The binder covers the exposed edge of a β-sheet on a blue light sensor protein from Stenotrophomonas, along with the helix and loop leading into that edge and a second helix nearby. All structures and outcomes here are model predictions, with no experiment behind them.

Target sequence: MPLRAIAYASEAIPGLSMDHVDDLSRGAARFNLEAGVTGVLLYDGHRFLQYIEGPEDSINVVYSRILGARSHCELLELGRGRVSGRFFPYWSMRLLWTDPADIRSVARGNWSGLSRGGALRQLGQVVAPHLA

Starting binder: NEEPLYLYPYLLENGGNAKMIIQLKNEEGEIVFRAALPLETDNTFDEAFRRLMRTIRTGSPAQQRRYGRFFRENRGEFERLYFRVLAELRRLRQ

Here is the predicted structure of the unmutated complex.
Amino acid sequence: MPLRAIAYASEAIPGLSMDHVDDLSRGAARFNLEAGVTGVLLYDGHRFLQYIEGPEDSINVVYSRILGARSHCELLELGRGRVSGRFFPYWSMRLLWTDPADIRSVARGNWSGLSRGGALRQLGQVVAPHLA
Amino acid sequence: NEEPLYLYPYLLENGGNAKMIIQLKNEEGEIVFRAALPLETDNTFDEAFRRLMRTIRTGSPAQQRRYGRFFRENRGEFERLYFRVLAELRRLRQ
């Protein structure tokens, strides 16, 4: 099955509580599980960065929901394309609370072609401590 | 590698939550840039333009140069299309 991936960064709306972000993440995880989508969501209290991967139709549906979501604004799509395998097969959606510098660094990385040596490697480095 | 880019903004309206989706396509028809900005009936173009430029600055240096340049050089076209999208939102809200 061909896999697609999309990454984006966005600004959270003012006033999102920790409980609201957790609820949004759990809802996304339930939906993404049914859609066969895996990925991670970084949050630093002000900005989101998300990477999702899965079958093309599923990715299109999930991303349409992301674009229309009320929880964030000022979205920039960082990259999209084909991937040869899942980078985060373990989670339908894993929320990670990170430093602003992590999101800034990953967002500014090289997303071209979804190369595993570019921004995806940087993202993997941010995620790695949470795998242990 | 500054091939021509073509601007395609549109309104995404969902239950009173309105956004402008801003896309650029290359000559092959591929979407090479996409951003989403909040849209309210009282927004000004200058505010929308500043928000877009701020959004672009969160991306890679290459994206900032390529897309920042595009929108600065094509500000007039973006403004014209922005008002078409805004007019559509105003009709939906009235």

At the start, the binder's third strand pairs with the backbone of target Glu74, Leu75 and Glu77. Its first two strands reach the target's Leu67 to His72, while its helices lie near target Arg47, Leu76 and Arg108. Mutations are always in the binder, and each variant is built on and compared with the running best, initially the starting design.

The first variant combines Arg34Tyr, Thr58Met and Gly59Ser. Arg34 forms a salt bridge and a backbone hydrogen bond with target Glu77, Thr58 rests against target Arg47, and Gly59 grazes the surface near target Leu76. The variant is expected to be a weaker binder. Tyr34 trades the salt bridge for contact with target Leu67, Met58 reaches target Leu76, and Ser59 adds little. Binder Ala36 loses its backbone bond to target Glu74, so poorer strand pairing may contribute.

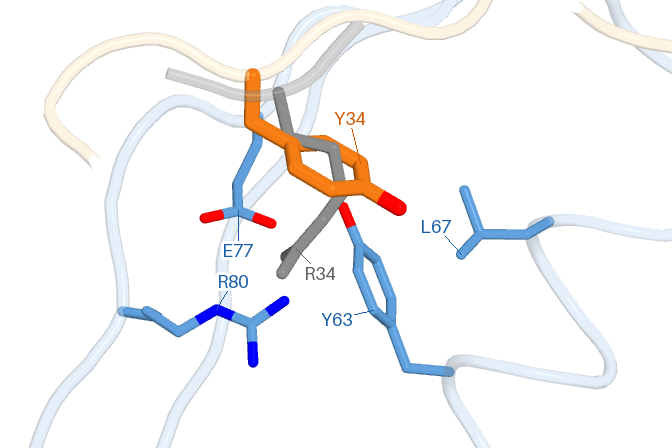
Arg34Tyr near target Tyr63, Leu67, Glu77 and Arg80, with the old side chain in gray, the new one in orange and target residues in blue. Here and below, any dashes link polar atoms that lie close in one sampled model; only those that persist from model to model count as bonds in the text.

Asn17Gln, Ala35Gly and Gln63Asn come next. Asn17 hydrogen-bonds to the backbone of target Gly68 and lies against target Arg70, Ala35 skims target Leu75, and Gln63 bonds to the backbone of target Leu78. Predicted binding is about the same. Gln17 shifts its bond to target Arg70 and binder Asn14 picks up Gly68, while the shorter Asn63 loses touch with the target. These polar contacts seem able to rearrange at little net cost.

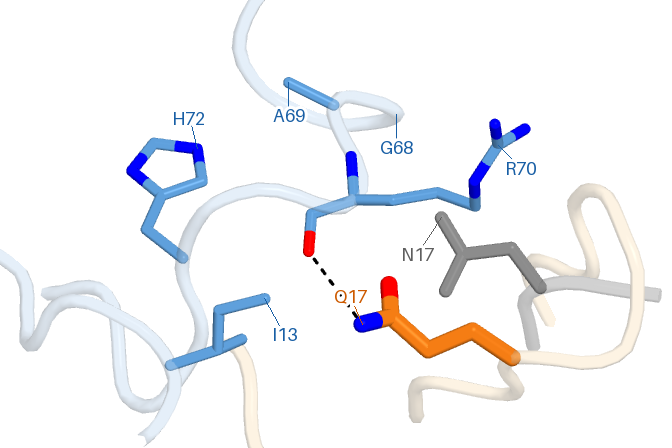
Asn17Gln near target Gly68, Ala69, Arg70 and His72.

Another variant pairs Asn17Lys with Leu12Phe and Gln64Leu. Besides Asn17's bond to target Gly68, this involves Leu12's contact with target Leu67 and Gln64's faint one with target Arg108. A much weaker binder is expected. Phe12 spreads onto target Gly68, Leu64 makes no lasting contact, and Lys17 loses the hydrogen bond. Its positive charge beside target Arg70 may be unfavorable, though the bulkier ring could also be responsible.

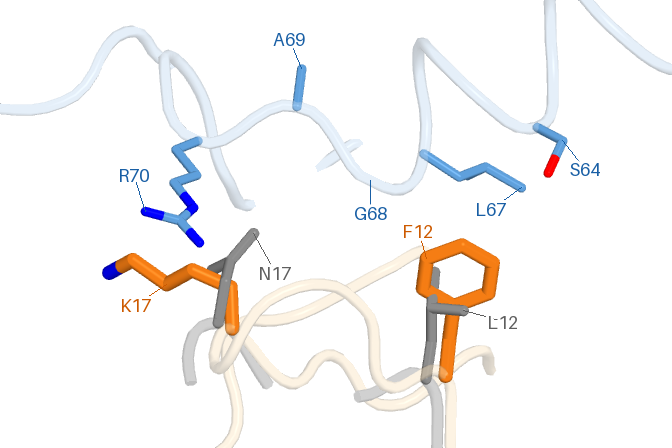
Leu12Phe and Asn17Lys near target Leu67, Gly68 and Arg70.

Thr58Ile alone changes the residue in the binder's first helix that rests against target Arg47. This variant is expected to be a stronger binder and becomes the running best. Ile58 keeps Arg47 and adds target Leu76. Isoleucine is β-branched like threonine but longer and without the hydroxyl, which probably suits a patch formed by a leucine and the aliphatic stem of an arginine.

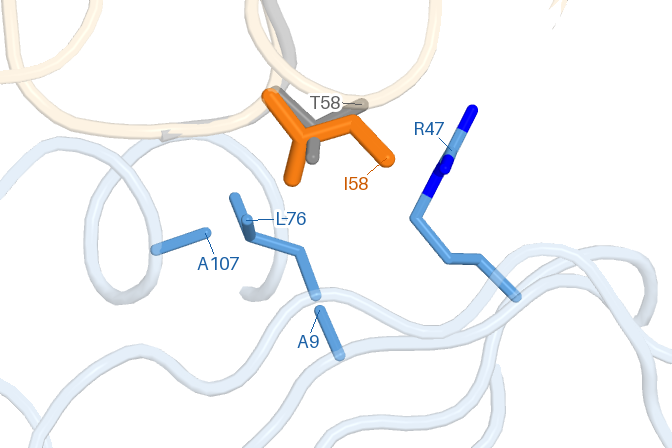
Thr58Ile near target Ala9, Arg47, Leu76 and Ala107.

Ala36Val is then combined with Ile58Thr. Ala36 pairs with the backbone of target Glu74 and Leu75, and Ile58 touches target Arg47 and Leu76. The result is expected to be a weaker binder. Val36 keeps the pairing and adds side-chain contact with Leu75, but Thr58 no longer reaches Leu76 and binder Leu37 slips off Glu74. The reversal at 58 could explain the drop, leaving valine's own effect unclear.

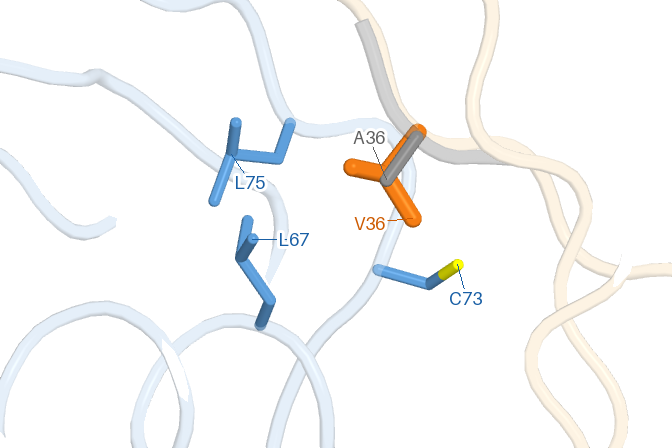
Ala36Val near target Leu67, Cys73 and Leu75.

Arg34Tyr returns with Pro61Glu. In the running best, Arg34 touches target Tyr63 as well as Glu77, and Pro61 brushes target Arg108. This pair is expected to make a much weaker binder. Tyr34 again leans on target Leu67 without a salt bridge, and Glu61 finds no stable partner. Both Tyr34 variants fare poorly, which suggests the ring fits badly, although losing the proline at the start of the binder's second helix may also matter.

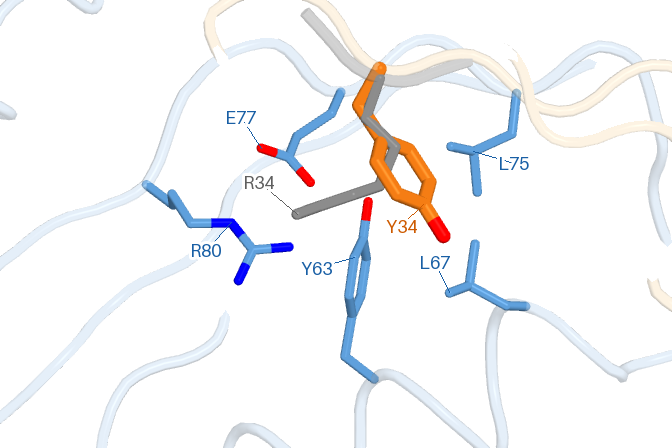
Arg34Tyr near target Tyr63, Leu67, Leu75, Glu77 and Arg80.

Asn14Glu and Gly59Gln alter opposite ends of the interface. Asn14 makes a backbone hydrogen bond with target Arg70, and Gly59 sits lightly against target Leu76, Ala107 and Arg108. The variant is expected to be a much weaker binder. Glu14 loses the bond and forms no salt bridge with Arg70, while Gln59 settles on Leu76. The lost bond or a polar amide on a nonpolar patch could be the cost.

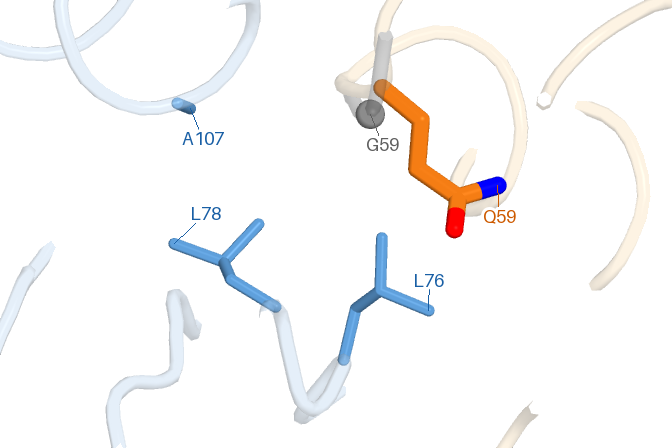
Gly59Gln near target Leu76, Leu78 and Ala107.

Gln23Glu and Asn26Asp change residues with no lasting target contact. Predicted binding stays about level. Neither new acid engages the target, so the added charge is probably too distant to matter.

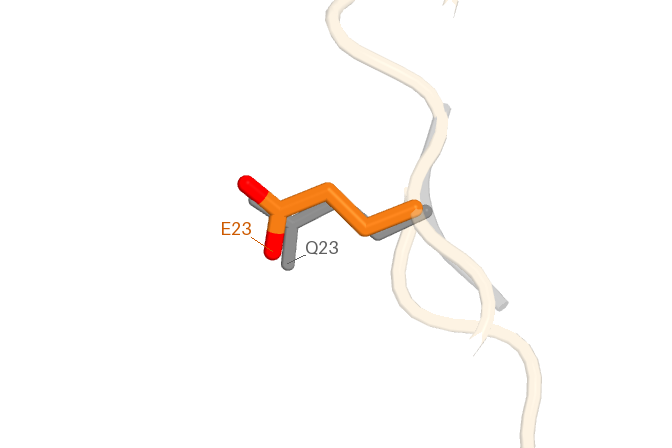
Gln23Glu, with no target residue close enough to be drawn.

Gly15Ile, Lys19Arg and Arg57Met are tested together. Gly15 makes a backbone bond with target Arg70, Lys19 bonds to the backbone of target Leu67, Ala69 and His72, and Arg57 grazes target Arg108. No real change in binding is expected. Ile15 and Arg19 preserve their bonds, suggesting that either basic side chain at 19 can serve the backbone carbonyls at the end of the target helix. Met57 gains a backbone bond to Arg108, while those of binder Asn14 to Arg70 and binder Ala36 to target Glu74 disappear.

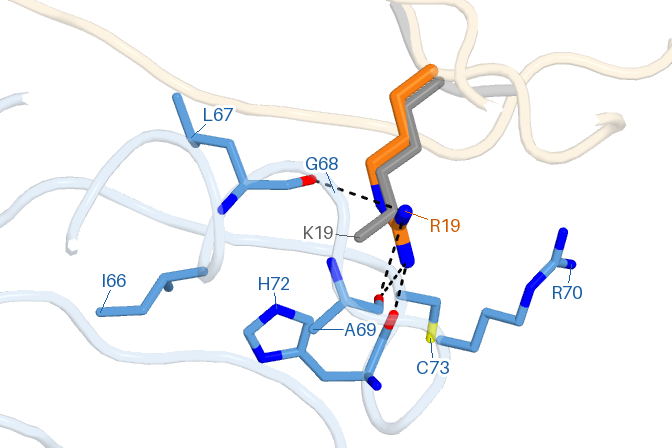
Lys19Arg near target Leu67, Ala69 and His72.

In the variant with Asn14Glu, Asn17His and Ile58Asn, both original asparagines contact target Arg70, and Ile58 covers target Arg47 and Leu76. It is expected to be a much weaker binder. His17 stays against Arg70, but Glu14 again loses its backbone bond and Asn58 only skims its neighbors. Stripping nonpolar contact from position 58 is a likely cause, and Glu14 now appears in both this large drop and an earlier one.

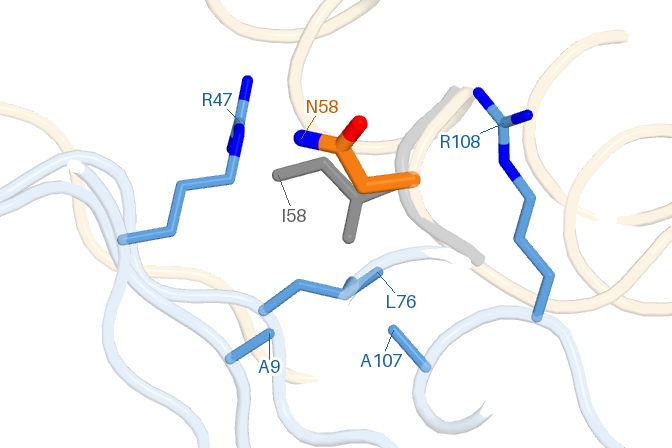
Ile58Asn near target Arg47, Leu76, Ala107 and Arg108.

Arg54Lys changes a residue that forms a salt bridge with target Glu74. The variant is expected to be a comparable binder. Lys54 gives up the bridge and only brushes target Glu11, and binder Ala36 loses its backbone bond to Glu74. Binder Arg51 still pairs with that glutamate, perhaps making Arg54 dispensable.

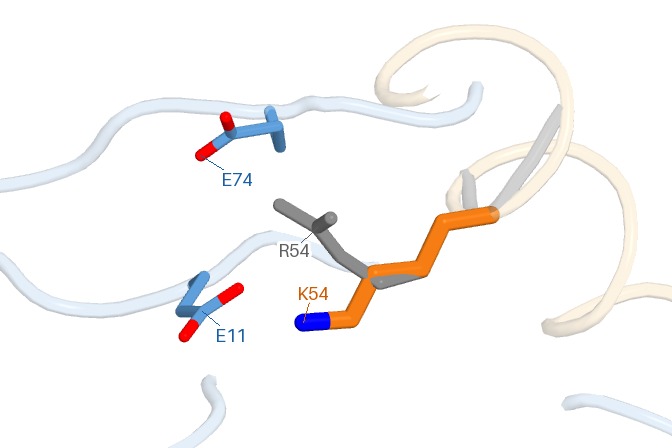
Arg54Lys near target Glu11 and Glu74.

Ile21Val, Gly59Trp and Gln64Glu replace residues with only glancing contacts: Ile21 with target Leu67, Gly59 around target Leu76 and Ala107, and Gln64 with target Arg108. Predicted binding hardly moves. Val21 and Glu64 lose touch, while Trp59 spreads across target Ala9, Arg47, Leu76, Ile103 and Ala107. Binder Thr55 and Ile58 both leave Leu76, and Ile58 also leaves Arg47, so the ring seems to replace existing packing. A glycine is evidently not required at 59.

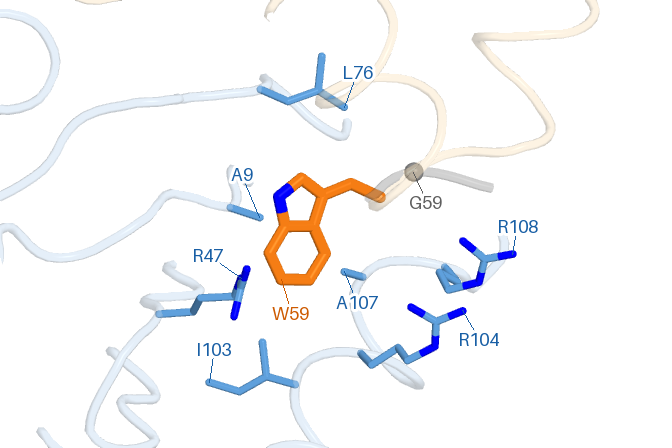
Gly59Trp near target Ala9, Arg47, Leu76, Ile103 and Ala107.

Ala48Val accompanies Gln63Met. Ala48 has no target contact to speak of, and Gln63 now only grazes target Glu77 and Leu78. This variant is expected to be a stronger binder, and both mutations are carried forward. Met63 lies against target Leu76, while Val48 stays off the interface. Extra nonpolar cover for that leucine is a plausible reason, though an effect of Val48 within the binder cannot be excluded.

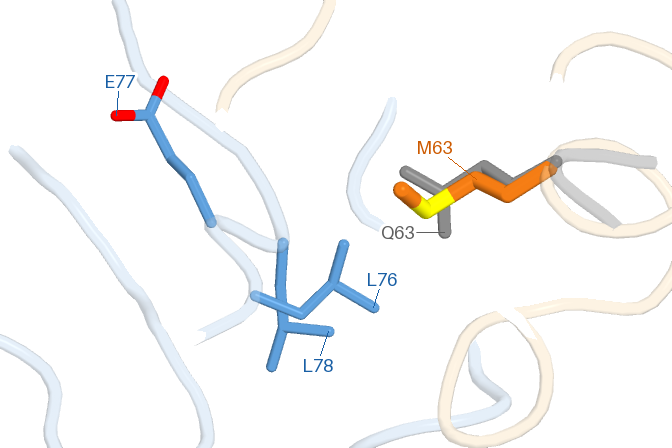
Gln63Met near target Leu76, Glu77 and Leu78.

Glu13Asp, Gln23Glu and Tyr82Phe all fall at positions without stable target contacts. A similar binder is expected. The replacements make no contacts either, consistent with these sites tolerating conservative changes.

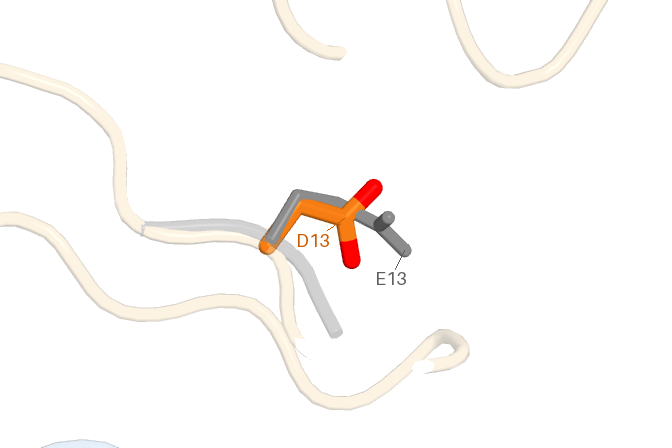
Glu13Asp, with no target residue close enough to be drawn.

Pro9Ala, Arg34Leu and Pro38Arg all change binder strands. Pro9 does not engage the target, Arg34 has its salt bridge to target Glu77 but lies near the like charge of target Arg80, and Pro38 rests on target Cys73 and Glu74. The combination is expected to be a stronger binder and takes over as the running best. Leu34 keeps the backbone bond and side-chain contact with Glu77, Arg38 stays on Cys73 and adds a backbone bond to Glu74, and binder Ile31 now meets Arg80. Relieved repulsion and more regular strands without the prolines may both help, but no single mutation can be credited. Since Leu34 also lacks the salt bridge, its loss is unlikely to explain the Tyr34 results by itself.

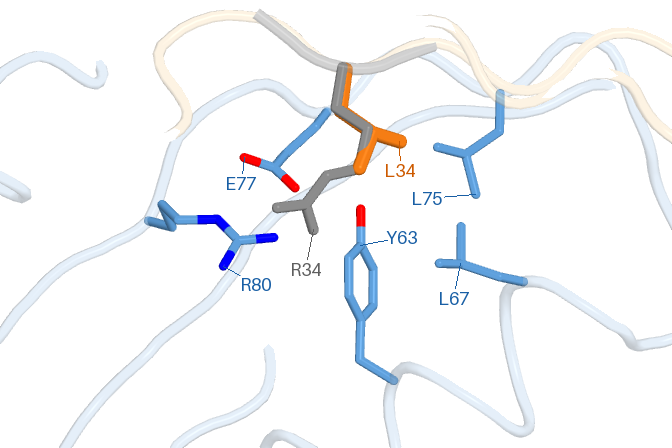
Arg34Leu near target Tyr63, Leu67, Leu75, Glu77 and Arg80.

Ile31Leu alters the loop residue lying against target Arg80. Binding is predicted to be essentially unchanged, so Ile31 stays. Leu31 makes the same contact, suggesting that either branching pattern fits.

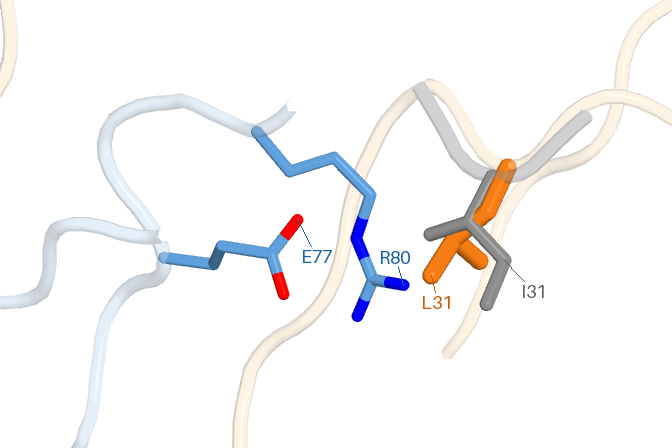
Ile31Leu near target Glu77 and Arg80.

The best design overall carries Pro9Ala, Arg34Leu, Pro38Arg, Ala48Val, Thr58Ile and Gln63Met. It is expected to be a much stronger binder than the start, and its interface is predicted with confidence.

Final binder: NEEPLYLYAYLLENGGNAKMIIQLKNEEGEIVFLAALRLETDNTFDEVFRRLMRTIRIGSPAMQRRYGRFFRENRGEFERLYFRVLAELRRLRQ

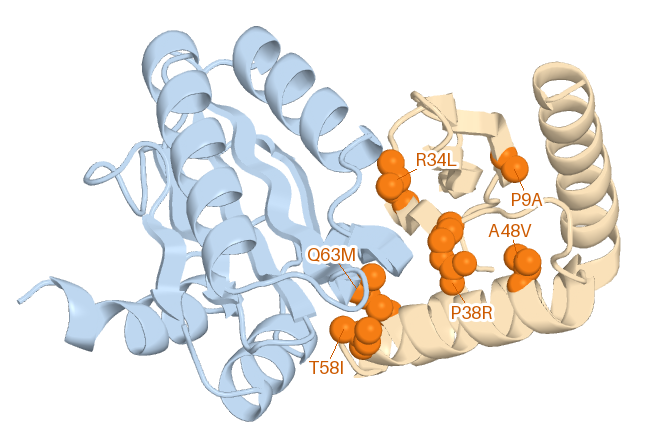
The whole final complex, with the target in pale blue, the binder in pale orange and side chains that differ from the start as orange spheres.

The predictions favor a binder that pairs its strand with target Glu74 to Glu77 through positions 34, 36 and 38, and surrounds target Leu76 with largely nonpolar side chains from Phe33, Thr55 and Met63. Isoleucine at binder position 58, by target Arg47 and Leu76, is the only gain traced to a single mutation. Leucine suits binder position 34, with an aliphatic residue at 31 against target Arg80 and binder Arg51 opposite target Glu74. At the other end, the favored designs keep binder Leu12 on target Leu67, Asn17 by target Arg70, and lysine or arginine at 19 for the nearby backbone carbonyls.

The predictions argue against polar residues at binder position 58 and, less certainly because they were never tested alone, tyrosine at 34, glutamate at 14, lysine or histidine at 17, and serine or glutamine at 59. Bulk that merely displaces existing contacts brings no predicted gain.